Sequence changes at a nanobody interface with a ThiS family protein

The target is a ThiS family protein from Acidilobus; proteins of this family are small sulfur carriers. The binder is a nanobody of 117 residues, a single antibody domain that reaches its target largely through three loops, CDR1, CDR2 and CDR3. Residues are numbered sequentially along each chain shown. Structures and shifts in binding alike are computed here; none has been measured.

Target sequence: MGKVKVKFLGYIADLAGASEAEVDVEGEARVEDIAPVIRKLRRSDYVLLVDGKGAEPNTPVRPGSVVVILPETGGG

Starting binder sequence: QVQLQESGGGLVQAGGSLRLSCKASGIPVSSYLMTWYRQAPGKERELVALITPGGFADTVDSVKGRFTISRDNVQNTVYLEMNNLKPEDTAVYYCNALNTSTGVQYWGQGTQVTVSS

Backbone model:
């Protein structure tokens, strides 16, 4: 058991109710499970990073990872 | 050949200012997620600021109000303006370009920023 840190940027922080969260995880979890706010968004509306690498809603994350969720504002 | 070249680092007194540049060749900065990271001795590399292809720009809480990221698509350069610098900001600063669709990314070699008290 350990923690994943999640950072919510832009309007996504308002939707999530916080700019940061720490989520307890046993083994692995998916980004969409630890940050369910993204289920309220179209995939084209946001960008996901896990430890600085591009990620998807189903990307596994482990304790000690940092997840960043930010708006995509240019197109689409 | 893709290259990211950081410049503008140096030694500065606390309270001072610096502007870092990340000049890209081989890719247009406007099509990549451009990010500044920093790494202090003995610490992990940490996110500082980013700007998306769509123009969303932001900084982390620890530097909010002091640092600003911007992009010049004509010069193909990303900037980090750093004001009211603190000794805690001392680190090597790295520019990163990430294509969020392919996962391909490029790193610069870094520029040293040293803030003395």
């Amino acid at each position: 058991m350990g923690k994943v840190k999640v950072k919510f940027l832009g309007y996504i922080a308002d939707l999530a109710g916080a700019s940061e969260a720490e989520v307890d995880v046993e083994g692995e979890a998916r980004v969409e499970d630890i940050a369910p706010v993204i289920r309220k968004l179209r995939r084209s509306d946001y960008v996901l990073l896990v430890d600085g690498k591009g990620a998807e809603p189903n990307t596994p994350v482990r304790p000690g990872s940092v997840v960043v969720i930010l708006p995509e504002t240019g197109g689409g | 050949q893709v290259q990211l070249q950081e410049s503008g680092g140096g030694l500065v007194q606390a309270g001072g200012s610096l502007r870092l540049s990340c000049k890209a060749s081989g890719i247009p900065v406007s099509s990549y997620l451009m990010t500044w990271y920093r790494q202090a001795p003995g610490k992990e590399r940490e996110l500082v600021a980013l700007i998306t292809p769509g123009g969303f720009a932001d900084t982390v809480d620890s530097v909010k109000g002091r640092f600003t990221i911007s992009r010049d698509n004509v010069q193909n350069t990303v900037y980090l303006e750093m004001n009211n610098l603190k000794p805690e900001d001392t680190a090597v600063y790295y520019c990163n370009a990430l294509n969020t669709s392919t996962g391909v990314q490029y790193w610069g070699q870094g520029t040293q920023v040293t803030v003395s008290s």

In its modelled pose, the starting design lies against strand residues of the target (L9, L49, V68, L70 and P71) and the loop residues G10 and T73. Binder F56, in CDR2, touches L9, G10, L70, P71 and T73. Binder L50, also in CDR2, covers L9 and L70, while L33 of CDR1 meets L49 and framework L47 meets V68. The backbone of binder G54 hydrogen-bonds to T73. Framework D61 sits near the target's E20, a pairing of like charges. Each step below modifies the incumbent, the best design so far, and a change is carried forward only if the result is predicted to bind better.

1. The first step makes the change G54R in CDR2. The glycine has no side chain to offer, and its contact is the backbone hydrogen bond to the target's T73. It is through G54R that the binder is modified, and its predicted affinity for the target rises greatly. R54 becomes part of the incumbent. In the model the backbone bond gives way to the arginine side chain resting against T73. A likely reason is that a long, positively charged side chain suits this edge of the target, where the acidic E72 is T73's neighbour.

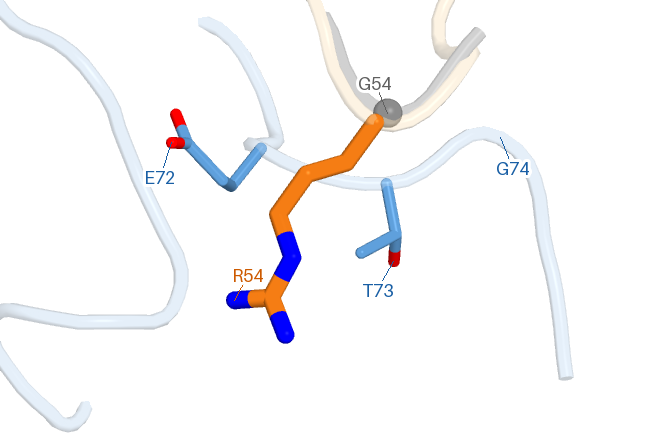
Close-up of G54R, with the old side chain in gray, the new one in orange and target residues E72, T73 and G74 in blue. Each close-up shows one of several predicted models, with close polar atoms joined by dashes; the discussion ignores those that don't recur across predictions.

2. This step combines two changes, G55A in CDR2 and T100V in CDR3. In the incumbent, G55 lightly touches the target's E72, T73 and G74, and T100 grazes V47. Binding of the target after G55A and T100V is predicted to deteriorate severely, so neither is carried forward. A55 keeps only a slight contact with G74, whereas V100 lies more fully against V47. The loss may come from the added methyl group at position 55, but the two changes are not separated here.

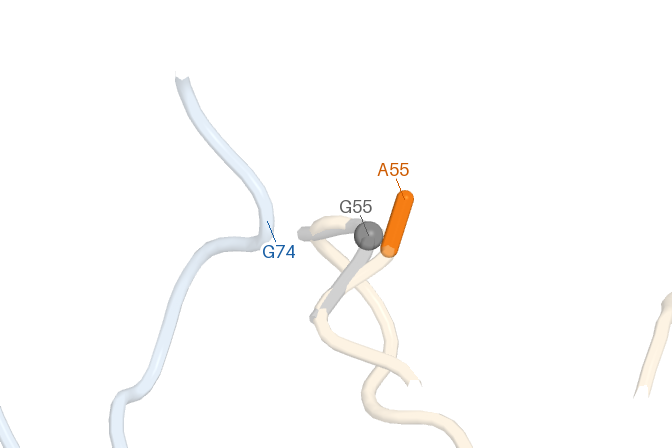
Close-up of G55A, with target residue G74 drawn.

3. The change is D58E, at the CDR2 position where the aspartate side chain hydrogen-bonds to the backbone of the target's G10. Swapping in D58E is predicted to leave the binder a much weaker binder of the target, and D58 stays. The glutamate, equally charged but longer, rests against L9 and no longer makes the bond to G10. Losing that polar contact is the probable cause.

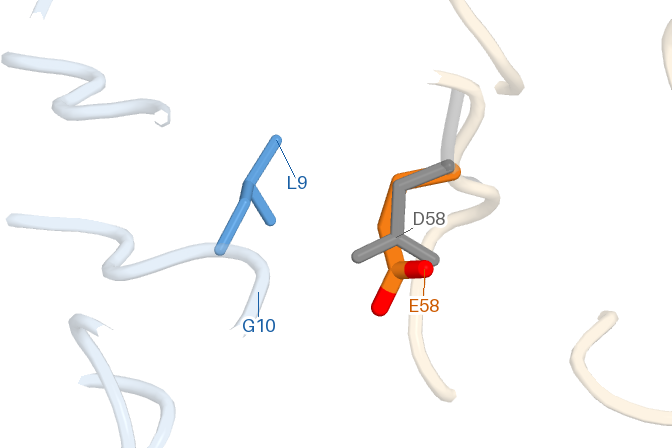
Close-up of D58E, with target residues L9 and G10 drawn.

4. The change is F56N, in the middle of CDR2. The phenylalanine touches the target's L9, G10, L70, P71, T73 and G74, the broadest contact of any binder side chain. The F56N mutation is predicted to compromise affinity for the target badly, and F56 is retained. The model does not settle on a trustworthy placement for the variant, so its contacts cannot be read. Presumably a small polar side chain cannot replace a large aromatic one against so greasy a surface.

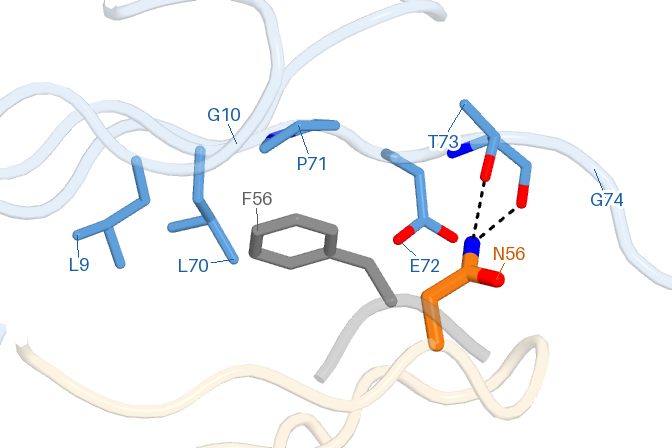
Close-up of F56N, with target residues L9, G10, L70, P71, E72, T73 and G74 drawn.

5. The change is D58T, again at the aspartate that hydrogen-bonds to the backbone of the target's G10. When introduced into this binder, D58T is expected to impair binding to the target heavily, and the incumbent stands. The threonine lies against L9, and the bond to G10 is gone. As a polar side chain it could in principle form such a bond, but the model shows none, which probably accounts for the drop.

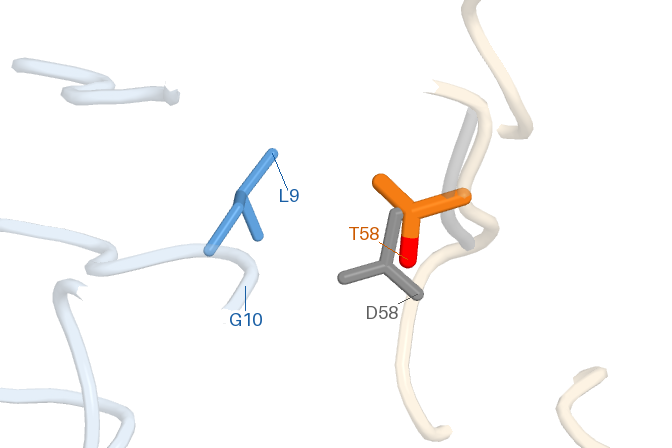
Close-up of D58T, with target residues L9 and G10 drawn.

6. The change is T52H, in CDR2, where the threonine side chain hydrogen-bonds to the backbone of the target's E72. If T52H is introduced into the binder, binding to the target is predicted to weaken greatly; T52 remains. No reliable pose emerges, so the new contacts are unknown. Histidine is considerably bulkier than threonine, and it may be unable to preserve the original bond.

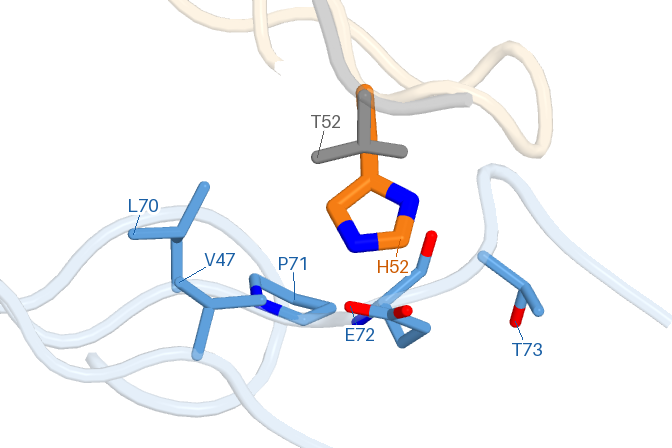
Close-up of T52H, with the variant laid onto the earlier design's pose and target residues V47, L70, P71, E72 and T73 drawn.

7. Two CDR2 changes are made together, R54H and D58N. R54 rests against the target's T73, and D58 bonds to the backbone of G10. It is through R54H and D58N that the binder is modified, and its predicted affinity for the target falls far. Both are dropped. The binder adopts a different pose, in which H54 has no lasting contact with the target, while N58 hydrogen-bonds to the backbone of P71 and lies against P71 and T73. The new bond evidently does not make up for the old arrangement, though the share of each change is unknown.

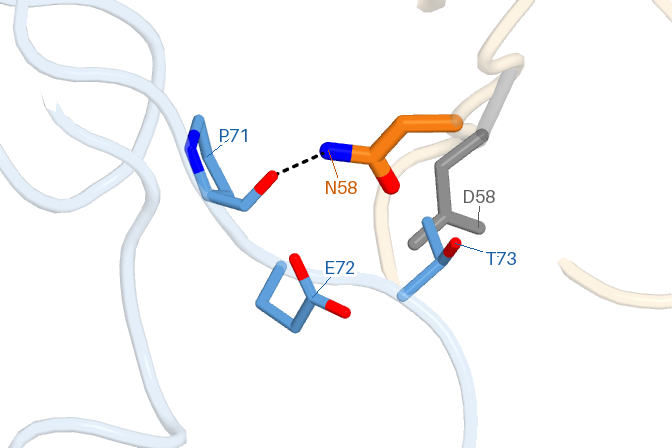
Close-up of D58N, with the old binder laid onto the new pose and target residues P71, E72 and T73 drawn.

8. The change is Q105N, in CDR3, where the glutamine makes slight contact with the target's G52 and K53. Binding of the target after Q105N is predicted to deteriorate, and Q105 is kept. The shorter asparagine gains a hydrogen bond to the backbone of G52, which ought to help if anything. The contacts therefore do not explain this result.

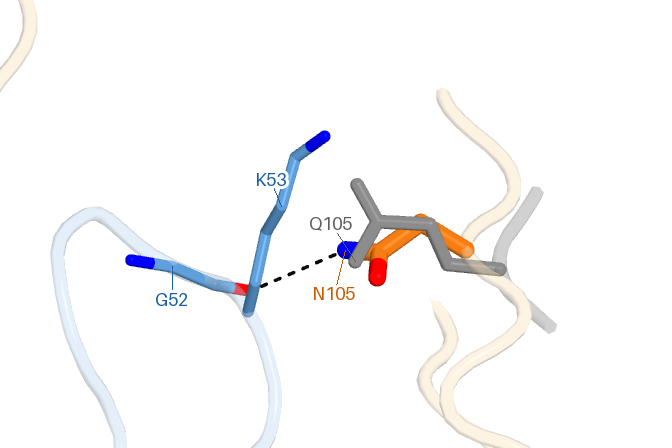
Close-up of Q105N, with target residues G52 and K53 drawn.

9. The change is F56Y, which adds a hydroxyl group to the ring that touches the target's L9, G10, L70, P71, T73 and G74. Swapping in F56Y is predicted to leave the binder a far weaker binder of the target, so F56 stays. The tyrosine gains a hydrogen bond to the backbone of G10 and keeps most of its neighbours, but loses L9. Possibly the polar hydroxyl is costly beside greasy residues; the contacts alone do not account for so large a drop.

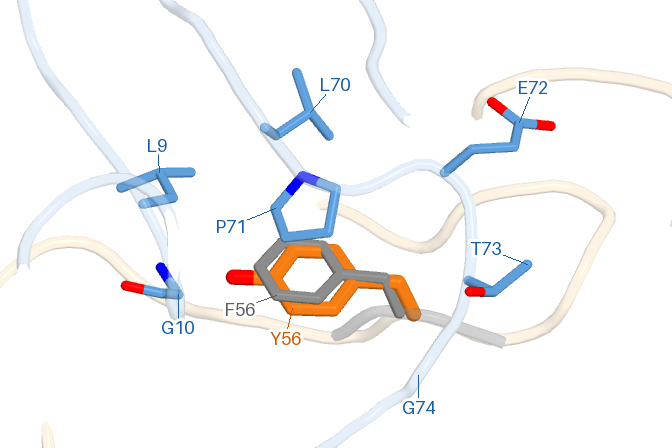
Close-up of F56Y, with target residues L9, G10, L70, P71, E72, T73 and G74 drawn.

10. The change is L50K, in CDR2, where the leucine covers the target's L9 and L70. The L50K mutation is predicted to compromise affinity for the target severely, and L50 is retained. The variant's pose is too uncertain to interpret. The likely difficulty is a charged side chain placed where the target presents two greasy ones.

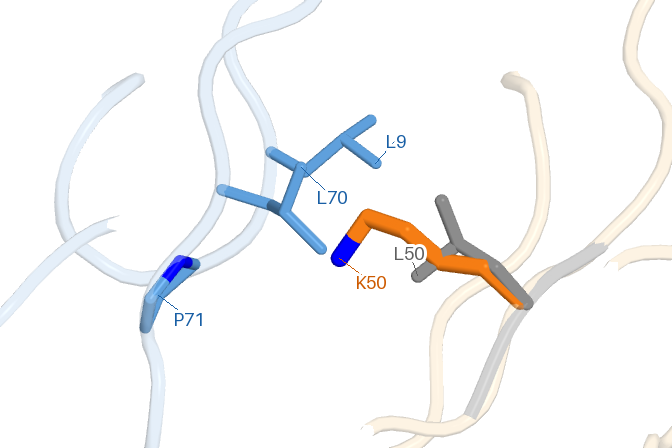
Close-up of L50K, with the variant laid onto the earlier design's pose and target residues L9, L70 and P71 drawn.

11. The change is R54E, which reverses the charge of the CDR2 side chain resting against the target's T73. When introduced into this binder, R54E is expected to impair binding to the target greatly, and R54 stays. The model offers no dependable pose. A plausible reason is repulsion between the new glutamate and the target's own acid, E72.

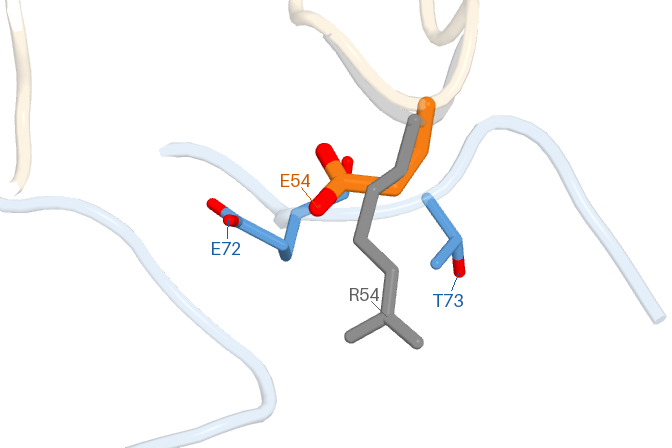
Close-up of R54E, with the variant laid onto the earlier design's pose and target residues E72 and T73 drawn.

12. Two CDR2 changes come together, G55L and D58L. G55 lightly touches the target's E72, T73 and G74, and D58 bonds to the backbone of G10. If G55L and D58L are introduced into the binder, binding to the target is predicted to weaken drastically; neither is carried forward. The placement of both leucines is unreliable. Leucine cannot form the side-chain hydrogen bond that D58 makes, which may contribute, but the effect of G55L cannot be told apart.

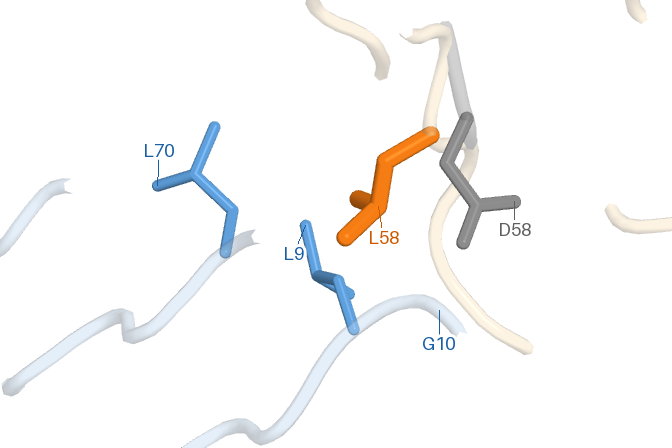
Close-up of D58L, with the variant laid onto the earlier design's pose and target residues L9, G10 and L70 drawn.

13. This step pairs L33I in CDR1 with G103N in CDR3. L33 rests against the target's L49, while G103 has no lasting contact. It is through L33I and G103N that the binder is modified, and its predicted affinity for the target rises greatly. Both join R54 in the incumbent. I33 now only grazes V47, but N103 lies against K53 and G54 and hydrogen-bonds to the backbone of G54. Nearby in CDR3, L98 now meets K53 and T100 meets G54. The new contacts point towards N103 as the source of the gain, although neither change has been tested alone.

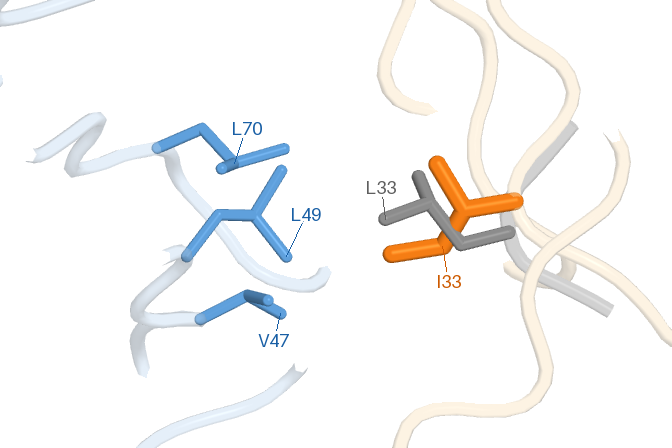
Close-up of L33I, with target residues V47, L49 and L70 drawn.

14. The change is R54L. In the incumbent the arginine rests against the target's E72 and T73. Binding of the target after R54L is predicted to deteriorate, and R54 is kept. The leucine touches the same two residues, so contact alone does not distinguish them. What leucine lacks is the positive charge, which probably favours arginine beside E72.

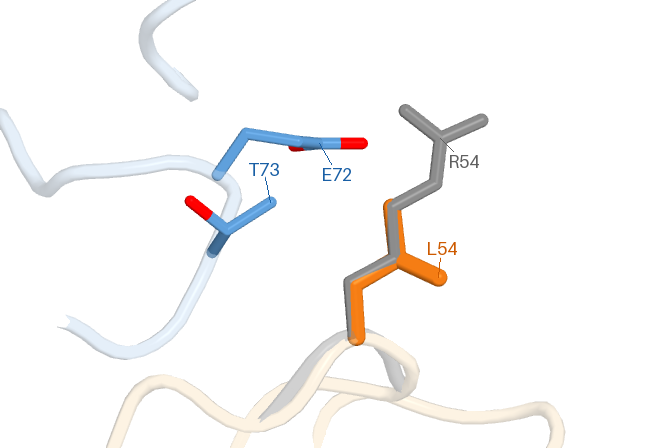
Close-up of R54L, with target residues E72 and T73 drawn.

15. Two changes are combined, T52D in CDR2 and L98N in CDR3. T52 bonds to the backbone of the target's E72, and L98 lies against K53. Swapping in T52D and L98N is predicted to leave the binder a much weaker binder of the target, and both are dropped. Neither new side chain has a trustworthy position. An acid at position 52 may be repelled by E72, but the contribution of L98N remains open.

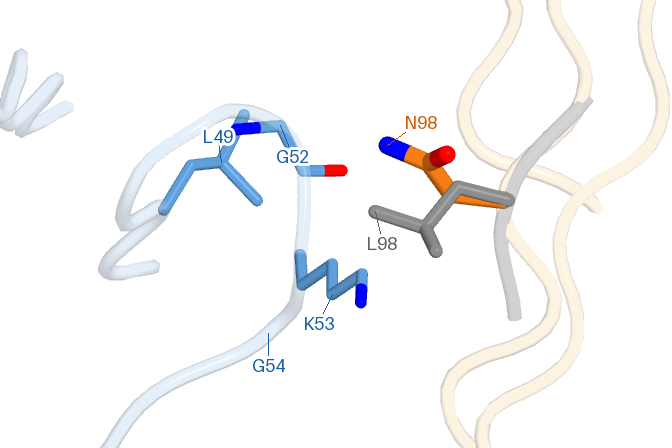
Close-up of L98N, with the variant laid onto the earlier design's pose and target residues L49, G52, K53 and G54 drawn.

16. Two CDR2 changes are made, T52S and D58S. T52 bonds to the backbone of the target's E72, and D58 to that of G10. The T52S and D58S mutations together are predicted to compromise affinity for the target severely, so the incumbent stands. S52 still hydrogen-bonds to E72, but S58 rests against L9 instead of bonding to G10. Binder F56 loses L9, G10 and L70 and meets E72 instead. New hydrogen bonds, from the backbone of R54 to E72 and from the Q105 side chain to the backbone of G52, do not compensate. The loss of greasy contact around F56 is a likely factor, whichever change causes it.

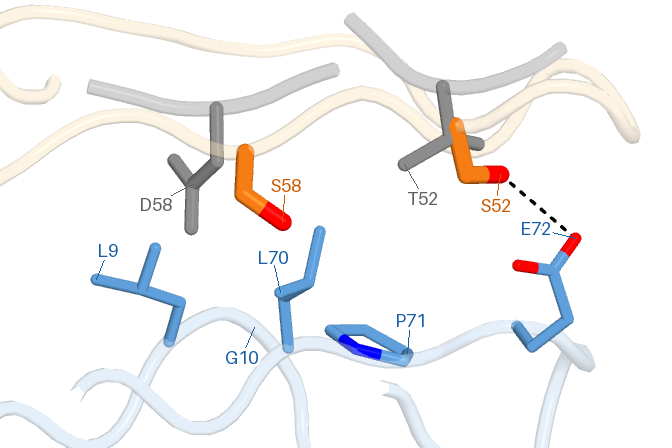
Close-up of D58S and T52S, with target residues L9, G10, L70, P71 and E72 drawn.

17. The change is N103D, in CDR3, where the asparagine lies against the target's K53 and G54 and bonds to the backbone of G54. When introduced into this binder, N103D is expected to impair binding to the target, and N103 stays. The aspartate keeps the hydrogen bond but loses the broader contact with K53 and G54. That loss may explain the result; charge does not, since an acid near a lysine should be welcome.

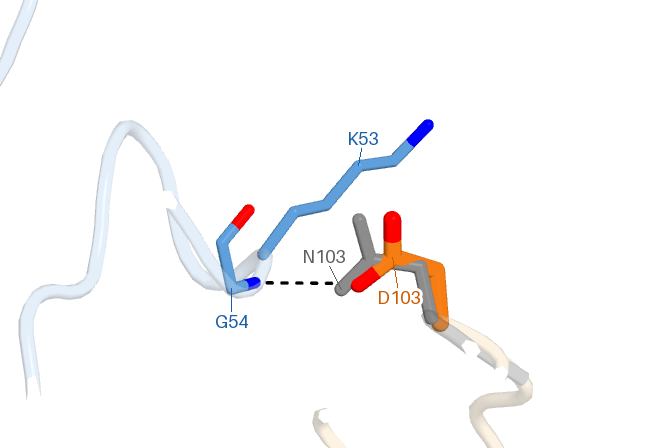
Close-up of N103D, with target residues K53 and G54 drawn.

18. The change is T100V, in CDR3, where the threonine rests against the target's G54. If T100V is introduced into the binder, binding to the target is predicted to stay about the same, and the incumbent keeps T100. The valine makes slight contact with V47, L49 and G54. Light contact with greasy neighbours perhaps offsets the weaker hold on G54.

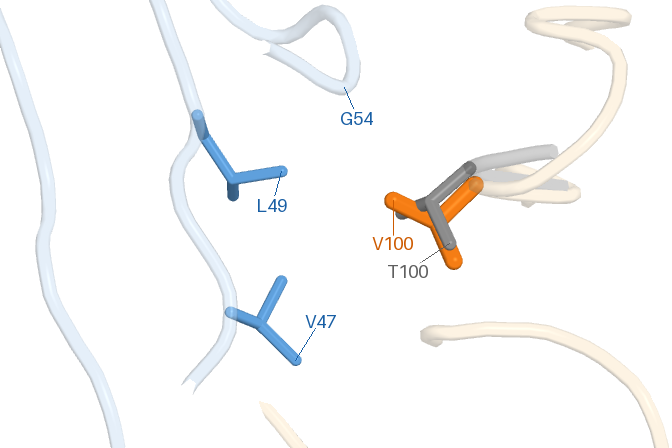
Close-up of T100V, with target residues V47, L49 and G54 drawn.

The best design overall is therefore the one carrying G54R, L33I and G103N, predicted to bind far better than the starting design.

Final binder sequence: QVQLQESGGGLVQAGGSLRLSCKASGIPVSSYIMTWYRQAPGKERELVALITPRGFADTVDSVKGRFTISRDNVQNTVYLEMNNLKPEDTAVYYCNALNTSTNVQYWGQGTQVTVSS

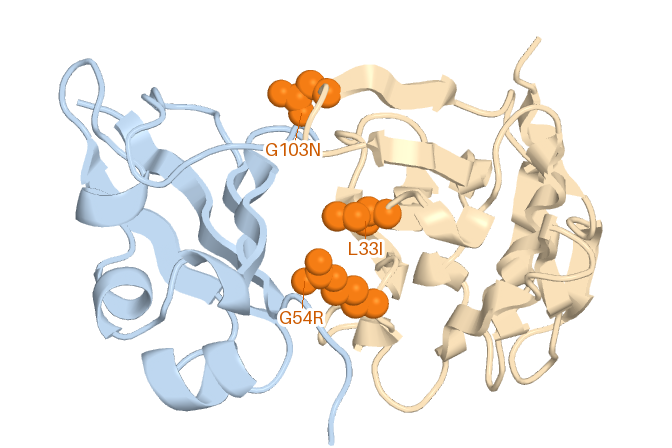
The whole final complex, with the target in pale blue, the binder in pale orange and the side chains that differ from the start as orange spheres.

What the predictions favor for this target is a greasy centre framed by specific polar contacts. At the centre, position 56 calls for phenylalanine: both asparagine and tyrosine fare far worse. Position 50 favors leucine over a charged lysine against the target's L9 and L70. Position 58 favors aspartate, whose side chain bonds to the backbone of G10; glutamate and threonine fail there on their own, and asparagine, leucine and serine appear only in losing pairs. Position 52 favors threonine, bonding to the backbone of E72. Histidine fails there alone, while aspartate and serine are tested only alongside other changes.

Beside E72 and T73, position 54 favors a long, positively charged side chain: arginine outranks glycine, leucine and glutamate, and histidine loses in a pair. In CDR3, asparagine at 103 is preferred to aspartate near K53 and G54, though its gain over glycine arrives together with L33I. Position 100 tolerates threonine or valine. Glutamine is preferred to asparagine at 105, for reasons the contacts do not show. Glycine at 55 and leucine at 98 are best left alone until their changes are tested singly.

The changes to avoid are polar or charged side chains facing L9 and L70, an acid facing E72, and any replacement of D58 that gives up its bond to G10. A new hydrogen bond is not by itself a sign of improvement: Q105N and F56Y each gain one and are still predicted to bind less well.